# Mutational analysis of a nanobody designed against NrdH-redoxin

Target, bacterial NrdH-redoxin: MLNLYCATWCPDCKATVAYLNDKKISYNYIDIEKQPEDIVQKVVEVNGGDDWSVPTFENNGKWIGGQNFSKNKIPEYLKEIGI

Starting nanobody (VHH): QVQLQESGGGLVQAGGSLRLSCAASGSIFRFSPRGWYRQAPGKEREFVAGISYFGRTLYADSVKGRFTISRDNAKNTVYLQMNSLKPEDTAVYYCAVPRPGRRFSVSRFISNPAYWGQGTQVTVSS

Computed backbone of the complex, before any changes:
Amino acid sequence: MLNLYCATWCPDCKATVAYLNDKKISYNYIDIEKQPEDIVQKVVEVNGGDDWSVPTFENNGKWIGGQNFSKNKIPEYLKEIGI
Amino acid sequence: QVQLQESGGGLVQAGGSLRLSCAASGSIFRFSPRGWYRQAPGKEREFVAGISYFGRTLYADSVKGRFTISRDNAKNTVYLQMNSLKPEDTAVYYCAVPRPGRRFSVSRFISNPAYWGQGTQVTVSS
């Protein structure tokens, strides 16, 4: 199942949620502002180790970070992680 | 609405030390990076130091080895320890938080700070 790491104030996260809802794709919304530090550190590592970026996508241990996010590429991101 | 309040500025002799503090309040982005800028009279505001939530730091070349940025995440406070001060360090020092977007990174301080404190004056005499 898709785990979507996001922040409620992030426009790219809002666009991603709108896309997933429109396509009726099931996902867990994970608010990064509410996570324990070890979870946020994992998101930092996925995004290259400097700091975190959102949206960050995860499915079955496959990750795509938000560093180079483009909303037009959401279908490609989902395909890469097995959605 | 982030509120930033700097303190710890003052007059110090060359070679001396000062420690600046910046407390954040209001709508705080829990994992945001924090930074320091300075502005000398007649000059543009320049980046001094930045720190990520998890402690990764970035320094301007002019202050490397003399200044240390740190943060206390529980108190939402960032510090700048300034050692071996020179007259060239005389400036108003500003605490900064970058504008929220799709990522927070200390490298963003160079291109896109969004919120500033009122500043605290540091004067280094010969």

The site combines exposed tryptophans (target W9 and W52), a helical hydrophobic patch (V40 and V44) and acidic residues including D12, E33, E37 and D50. The starting binder meets it with all three CDR loops, mostly through aromatic residues and arginines. Numbering is sequential along each chain and follows no antibody scheme.

All structures and binding outcomes described here are computed, and none is measured. Each variant is built on and compared with the reference, the best design so far, which is initially the starting nanobody.

## 1. Position 53

Mutating Y to L at position 53, in CDR2, is predicted to weaken binding. In the reference, the tyrosine rests against target E37 and hydrogen bonds to it. The variant cannot be placed reliably, but a leucine side chain has no donor for a carboxylate, which may explain the loss.

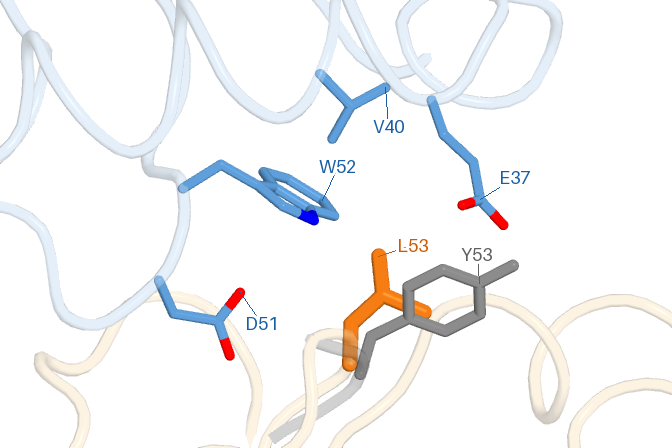
Y (gray) to L (orange) at binder position 53, overlaid on the reference pose, with target E37, V40, D51 and W52 in blue. These views use one predicted model apiece and draw its polar contacts as dashes; some don't hold up in repeat predictions, and the text doesn't count them.

## 2. Positions 102 and 104

Two CDR3 mutations, R to W at position 102 and F to Y at position 104, are together predicted to weaken binding. Binder R102 forms a salt bridge with target D12, while F104 lies against target W9 and W52. The pair removes a complementary charge and adds a hydroxyl at an aromatic contact. No dependable pose emerges, and either change could be responsible.

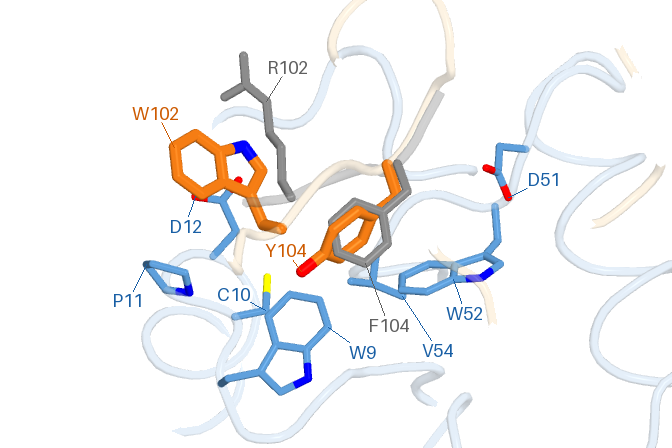
R to W at position 102 and F to Y at position 104, near target W9, D12 and W52.

## 3. Positions 53 and 101

Combining Y to L at position 53 with G to L at position 101 is predicted to weaken binding. Binder G101, in CDR3, only grazes target W9 and C10, and the variant's placement is uncertain. Because L53 is already unfavorable alone, the result shows only that L101 does not rescue it.

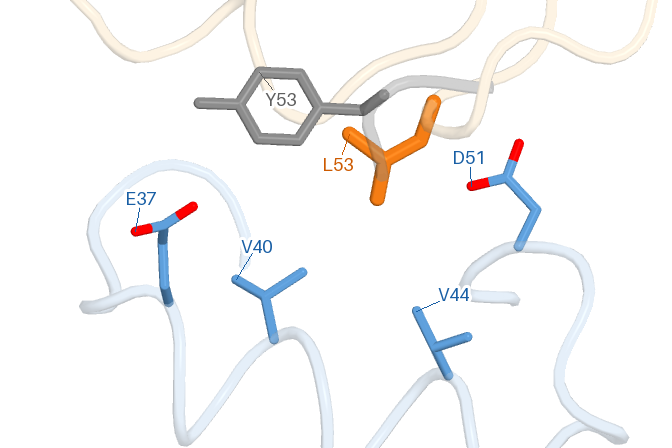
Y to L at position 53, with target E37, V40, V44 and D51.

## 4. Position 104

On its own, F to Y at position 104 is predicted to weaken binding. The variant has no trustworthy pose to compare with the phenylalanine's packing against target W9 and W52. One possibility is that the added hydroxyl is partly buried without a hydrogen-bond partner.

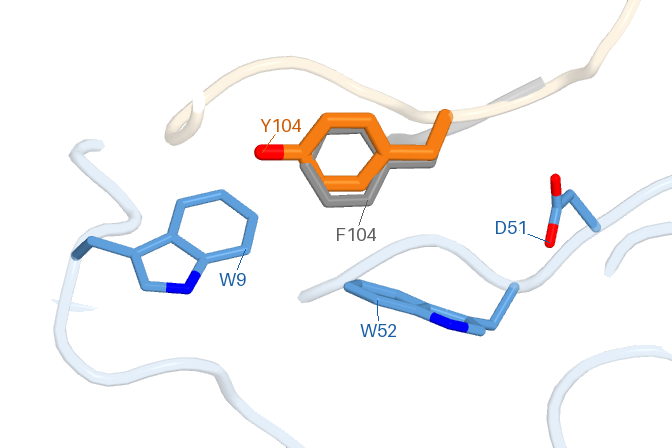
F to Y at position 104, beside target W9, D51 and W52.

## 5. Position 104

With F to W at position 104, predicted binding is essentially unchanged. The indole keeps the contacts with target W9 and W52, and a main-chain hydrogen bond to W52 appears. Tolerance of this larger ring suggests that tyrosine's difficulty lies in its hydroxyl more than its size. The reference keeps F104.

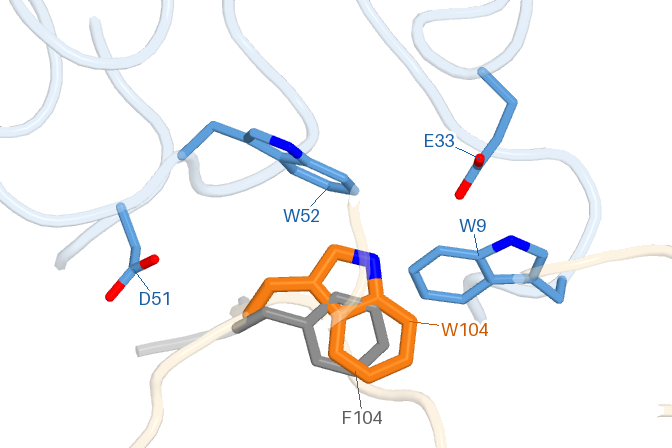
F to W at position 104, among target W9, E33, D51 and W52.

## 6. Positions 30 and 102

Binding is predicted to weaken when R to L at position 30 accompanies R to N at position 102. Binder R30, in CDR1, hydrogen bonds to the backbone of target E33 and Q35, and R102 pairs with target D12. The new contacts are unresolved, but removing two positive charges plausibly reduces attraction to this acidic surface.

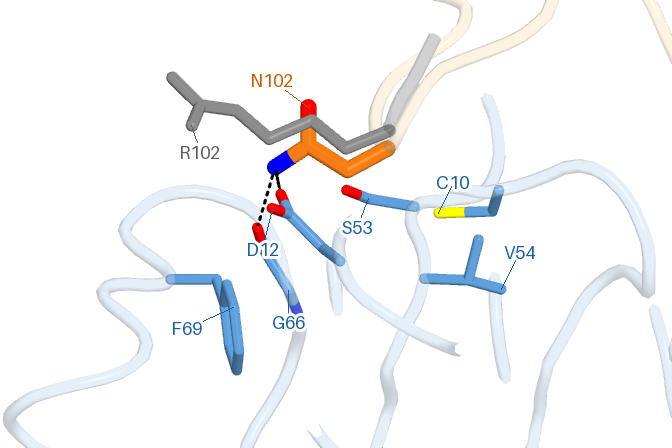
R to N at position 102, with target C10, D12, S53, V54 and F69.

## 7. Positions 30 and 103

R to W at position 30, paired with R to Q at position 103, is predicted to weaken binding. The mutations replace the arginine beside target E33 and Q35 and the CDR3 arginine lying against target S53. Lost charge is again a candidate cause, although no reliable complex is obtained and the two effects cannot be separated.

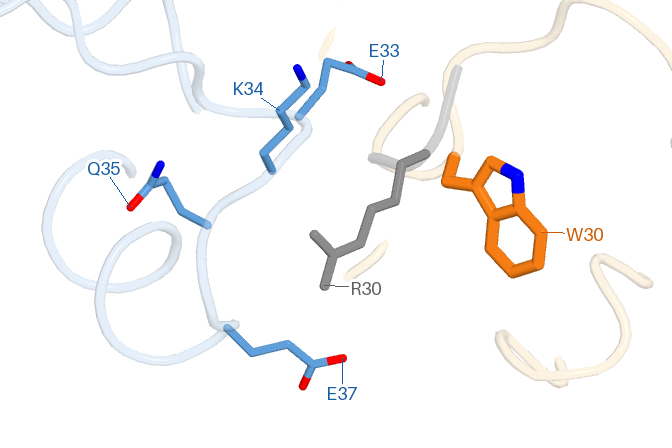
R to W at position 30, overlaid on the reference pose near target E33, K34, Q35 and E37.

## 8. Position 29

Changing F to D at position 29, in CDR1, is predicted to weaken binding. The phenylalanine lies against target W9, whereas the aspartate's location is uncertain. A small carboxylate is probably a poor partner for the indole, and it may also be repelled by target E33.

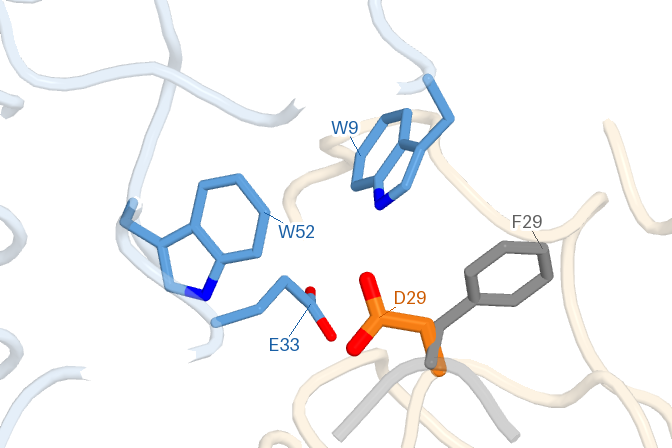
F to D at position 29, overlaid on the reference pose with target W9, E33 and W52.

## 9. Position 103

For R to W at position 103, the prediction is weaker binding. The arginine contacts target S53, and the variant yields no convincing arrangement. That contact alone does not explain the result, though both replacements tried here remove a positive charge.

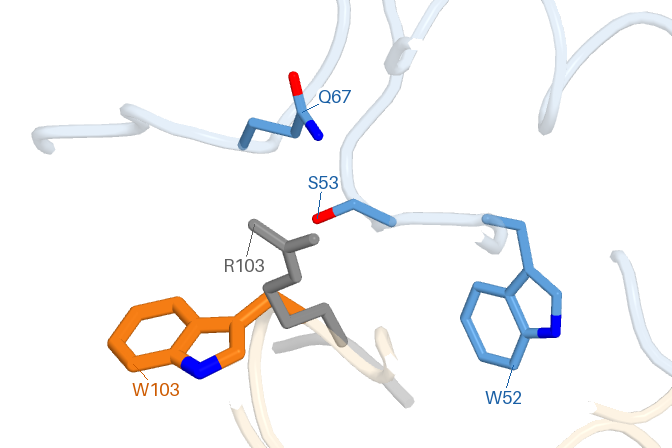
R to W at position 103, near target W52, S53 and Q67.

## 10. Position 114

The CDR3 mutation A to L at position 114 is predicted to strengthen binding. Alanine makes no consistent target contact, whereas leucine reaches target W9 and P11, probably burying more nonpolar surface.

The binder also shifts. Its V97 meets target W9, F31 meets target I32, and the F29 backbone hydrogen bonds to target E33. Binder R30 loses its bond to target Q35, and some arginine packing against target D12 and D50 disappears. This variant becomes the reference.

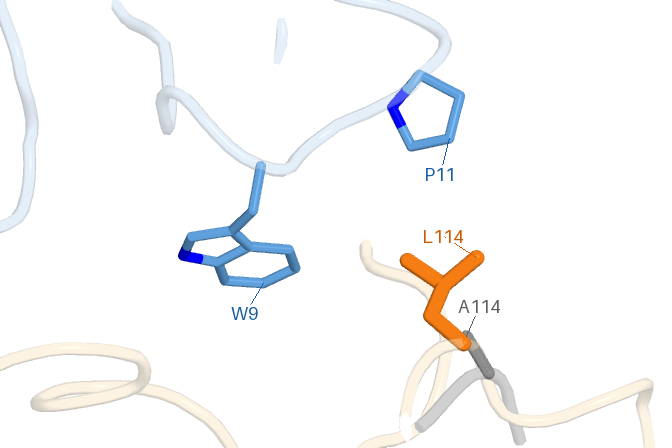
A to L at position 114, with the earlier binder overlaid on the new pose beside target W9 and P11.

## 11. Position 32

In CDR1, S to H at position 32 is predicted to weaken binding. Serine only brushes target W9 and W52, while histidine packs against both and hydrogen bonds to target E33. However, binder F29 leaves W9 for E33 and W52, and the backbones of binder F29 and R30 lose their bonds to E33. This disturbance may outweigh the local gains, and S32 is retained.

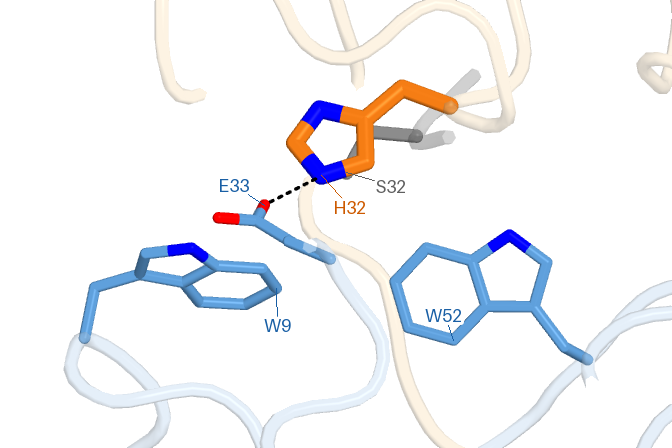
S to H at position 32, with target W9, E33 and W52.

## 12. Positions 27 and 97

Together, S to P at position 27 and V to A at position 97 are predicted to weaken binding greatly. Binder S27 has only marginal contact with target E33, and V97 lies against target W9. Proline could distort CDR1, and alanine could leave W9 less covered. The variant's pose is too uncertain to support either explanation.

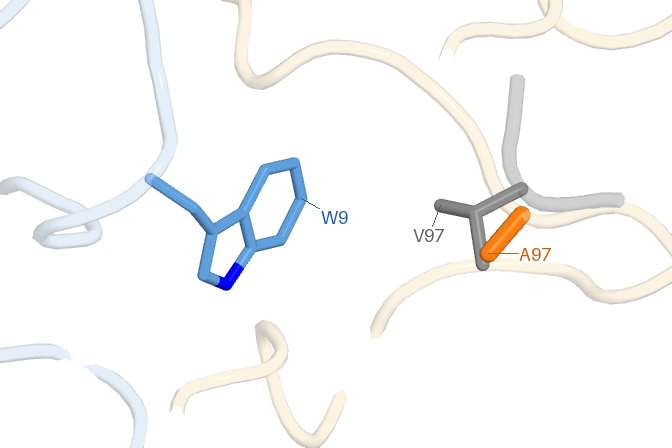
V to A at position 97, overlaid on the reference pose beside target W9.

## 13. Positions 31 and 100

F to Y at position 31, combined with P to V at position 100, is predicted to strengthen binding. Tyrosine keeps the ring's contacts with target E33, E37, V40 and W52, gives up I32, and adds hydrogen bonds to the backbone of Q35 and E37. Valine retains proline's contacts with target W9, C10 and W52, but not V54.

Elsewhere, binder R102 gains a salt bridge to target D12 and a bond to the target F69 backbone, while binder R30, V97 and L114 lose some contact. Neither mutation can be credited alone, and both enter the reference.

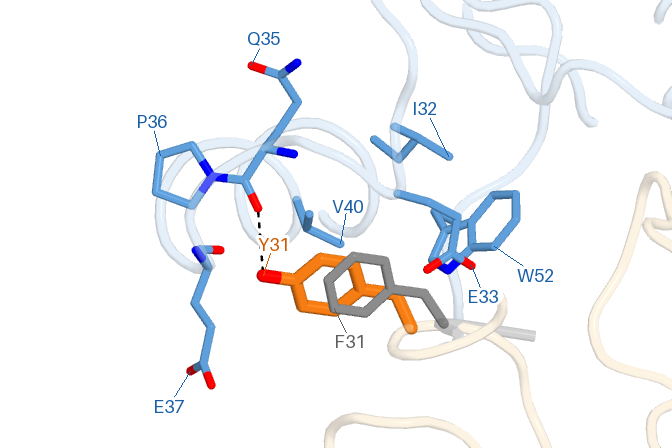
F to Y at position 31, among target I32, E33, Q35, E37, V40 and W52.

## 14. Position 56

Mutation of R to W at position 56, in CDR2, is predicted to weaken binding. Arginine forms a salt bridge with target D50. Tryptophan still touches D50 and adds packing and a hydrogen bond at target G49, but these neutral contacts apparently do not replace the charge pair.

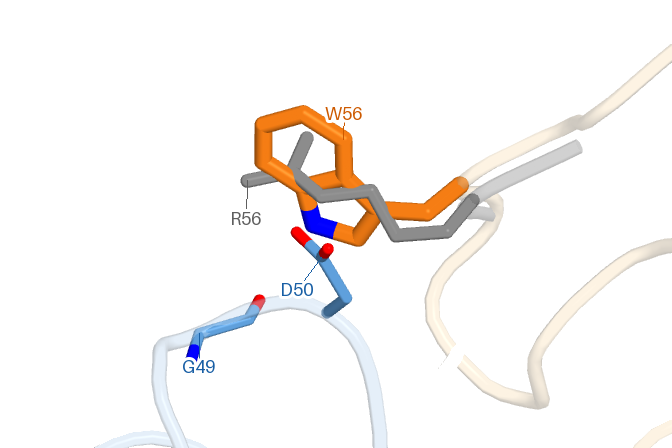
R to W at position 56, beside target G49 and D50.

## 15. Position 31

Y to V at position 31 is predicted to leave binding about the same. Valine keeps the main-chain bonds to target E33 and W52 and touches I32, but does not reach Q35, E37 or V40. Binder R30 regains bonds to the target backbone, while R102 and R103 lose polar contacts. These changes may roughly cancel, suggesting that the ring is dispensable in this background. Y31 stays in the reference.

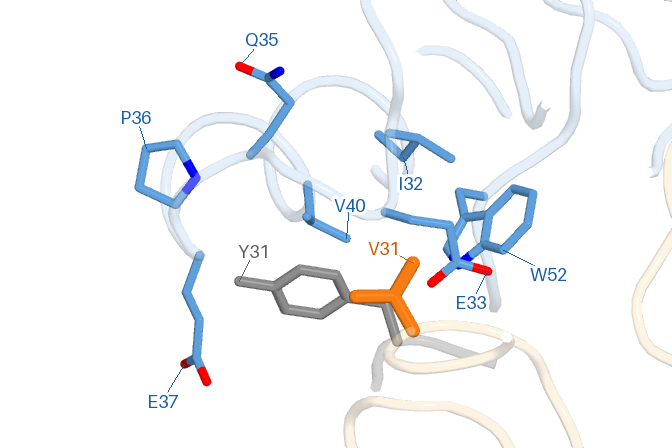
Y to V at position 31, among target I32, E33, Q35, E37, V40 and W52.

## 16. Position 32

With S to R at position 32, binding is predicted to weaken sharply. In the current reference, serine hydrogen bonds to target E33, and no credible pose is found for its replacement. Although arginine complements the charge of E33, it may be too long for the space beside target W9 and W52.

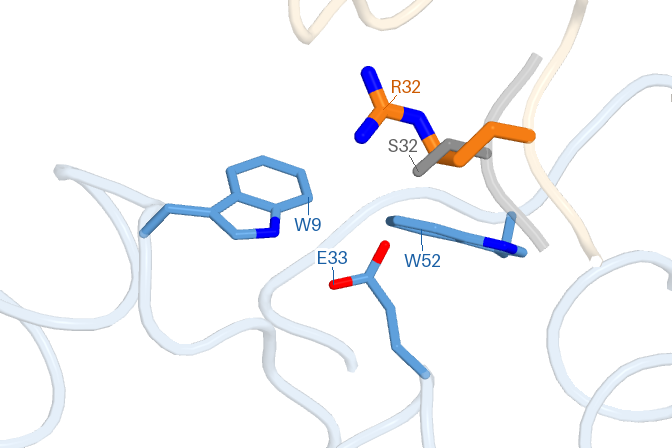
S to R at position 32, with target W9, E33 and W52.

## 17. Position 32

Applied to the current reference, S to H at position 32 is predicted to strengthen binding greatly. Where serine bonds only to target E33, histidine hydrogen bonds to W9 and E33 and packs against both, as well as W52. Its compact, polar ring appears to suit this mixed aromatic and acidic pocket.

The same mutation is unfavorable in variant 11, which lacks Y31 and V100. Here binder F29 stays on target W9, and the R30 backbone keeps its bond to E33. One or both intervening mutations may therefore let histidine fit with less disruption. H32 is carried forward.

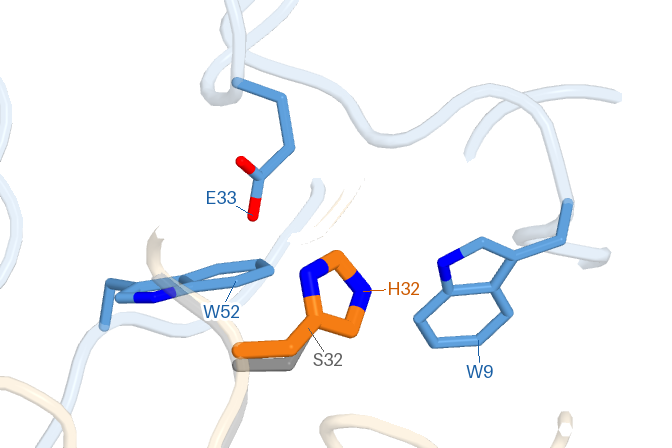
S to H at position 32, with target W9, E33 and W52.

## Final design and interface preferences

Variant 17 is the best design overall. It differs from the start by Y31, H32, V100 and L114, which together are predicted to strengthen binding greatly, and its interface is modelled with confidence.

Final nanobody: QVQLQESGGGLVQAGGSLRLSCAASGSIFRYHPRGWYRQAPGKEREFVAGISYFGRTLYADSVKGRFTISRDNAKNTVYLQMNSLKPEDTAVYYCAVPRVGRRFSVSRFISNPLYWGQGTQVTVSS

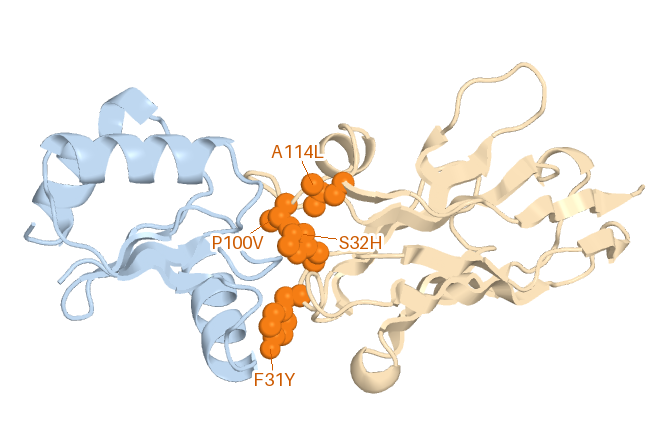
The final complex, with the target pale blue, the binder pale orange and the side chains that differ from the start as orange spheres.

The predictions favor nonpolar cover for target W9, supplied by binder F29, V100 and L114, with F54 on the helix at target V40 and V44. Histidine is preferred at binder position 32, linking target W9, E33 and W52, but its benefit appears only in the background containing Y31 and V100. In the backgrounds tested, position 31 accepts tyrosine or valine, and position 104 accepts phenylalanine or tryptophan.

Around this core, the predictions favor donors and positive charges facing the target's acids: binder Y53 with target E37, R56 with D50, R102 with D12 and R108 with D51. They disfavor replacing interface arginines with neutral residues, as well as aspartate at binder position 29, arginine at 32, leucine at 53 and tyrosine at 104.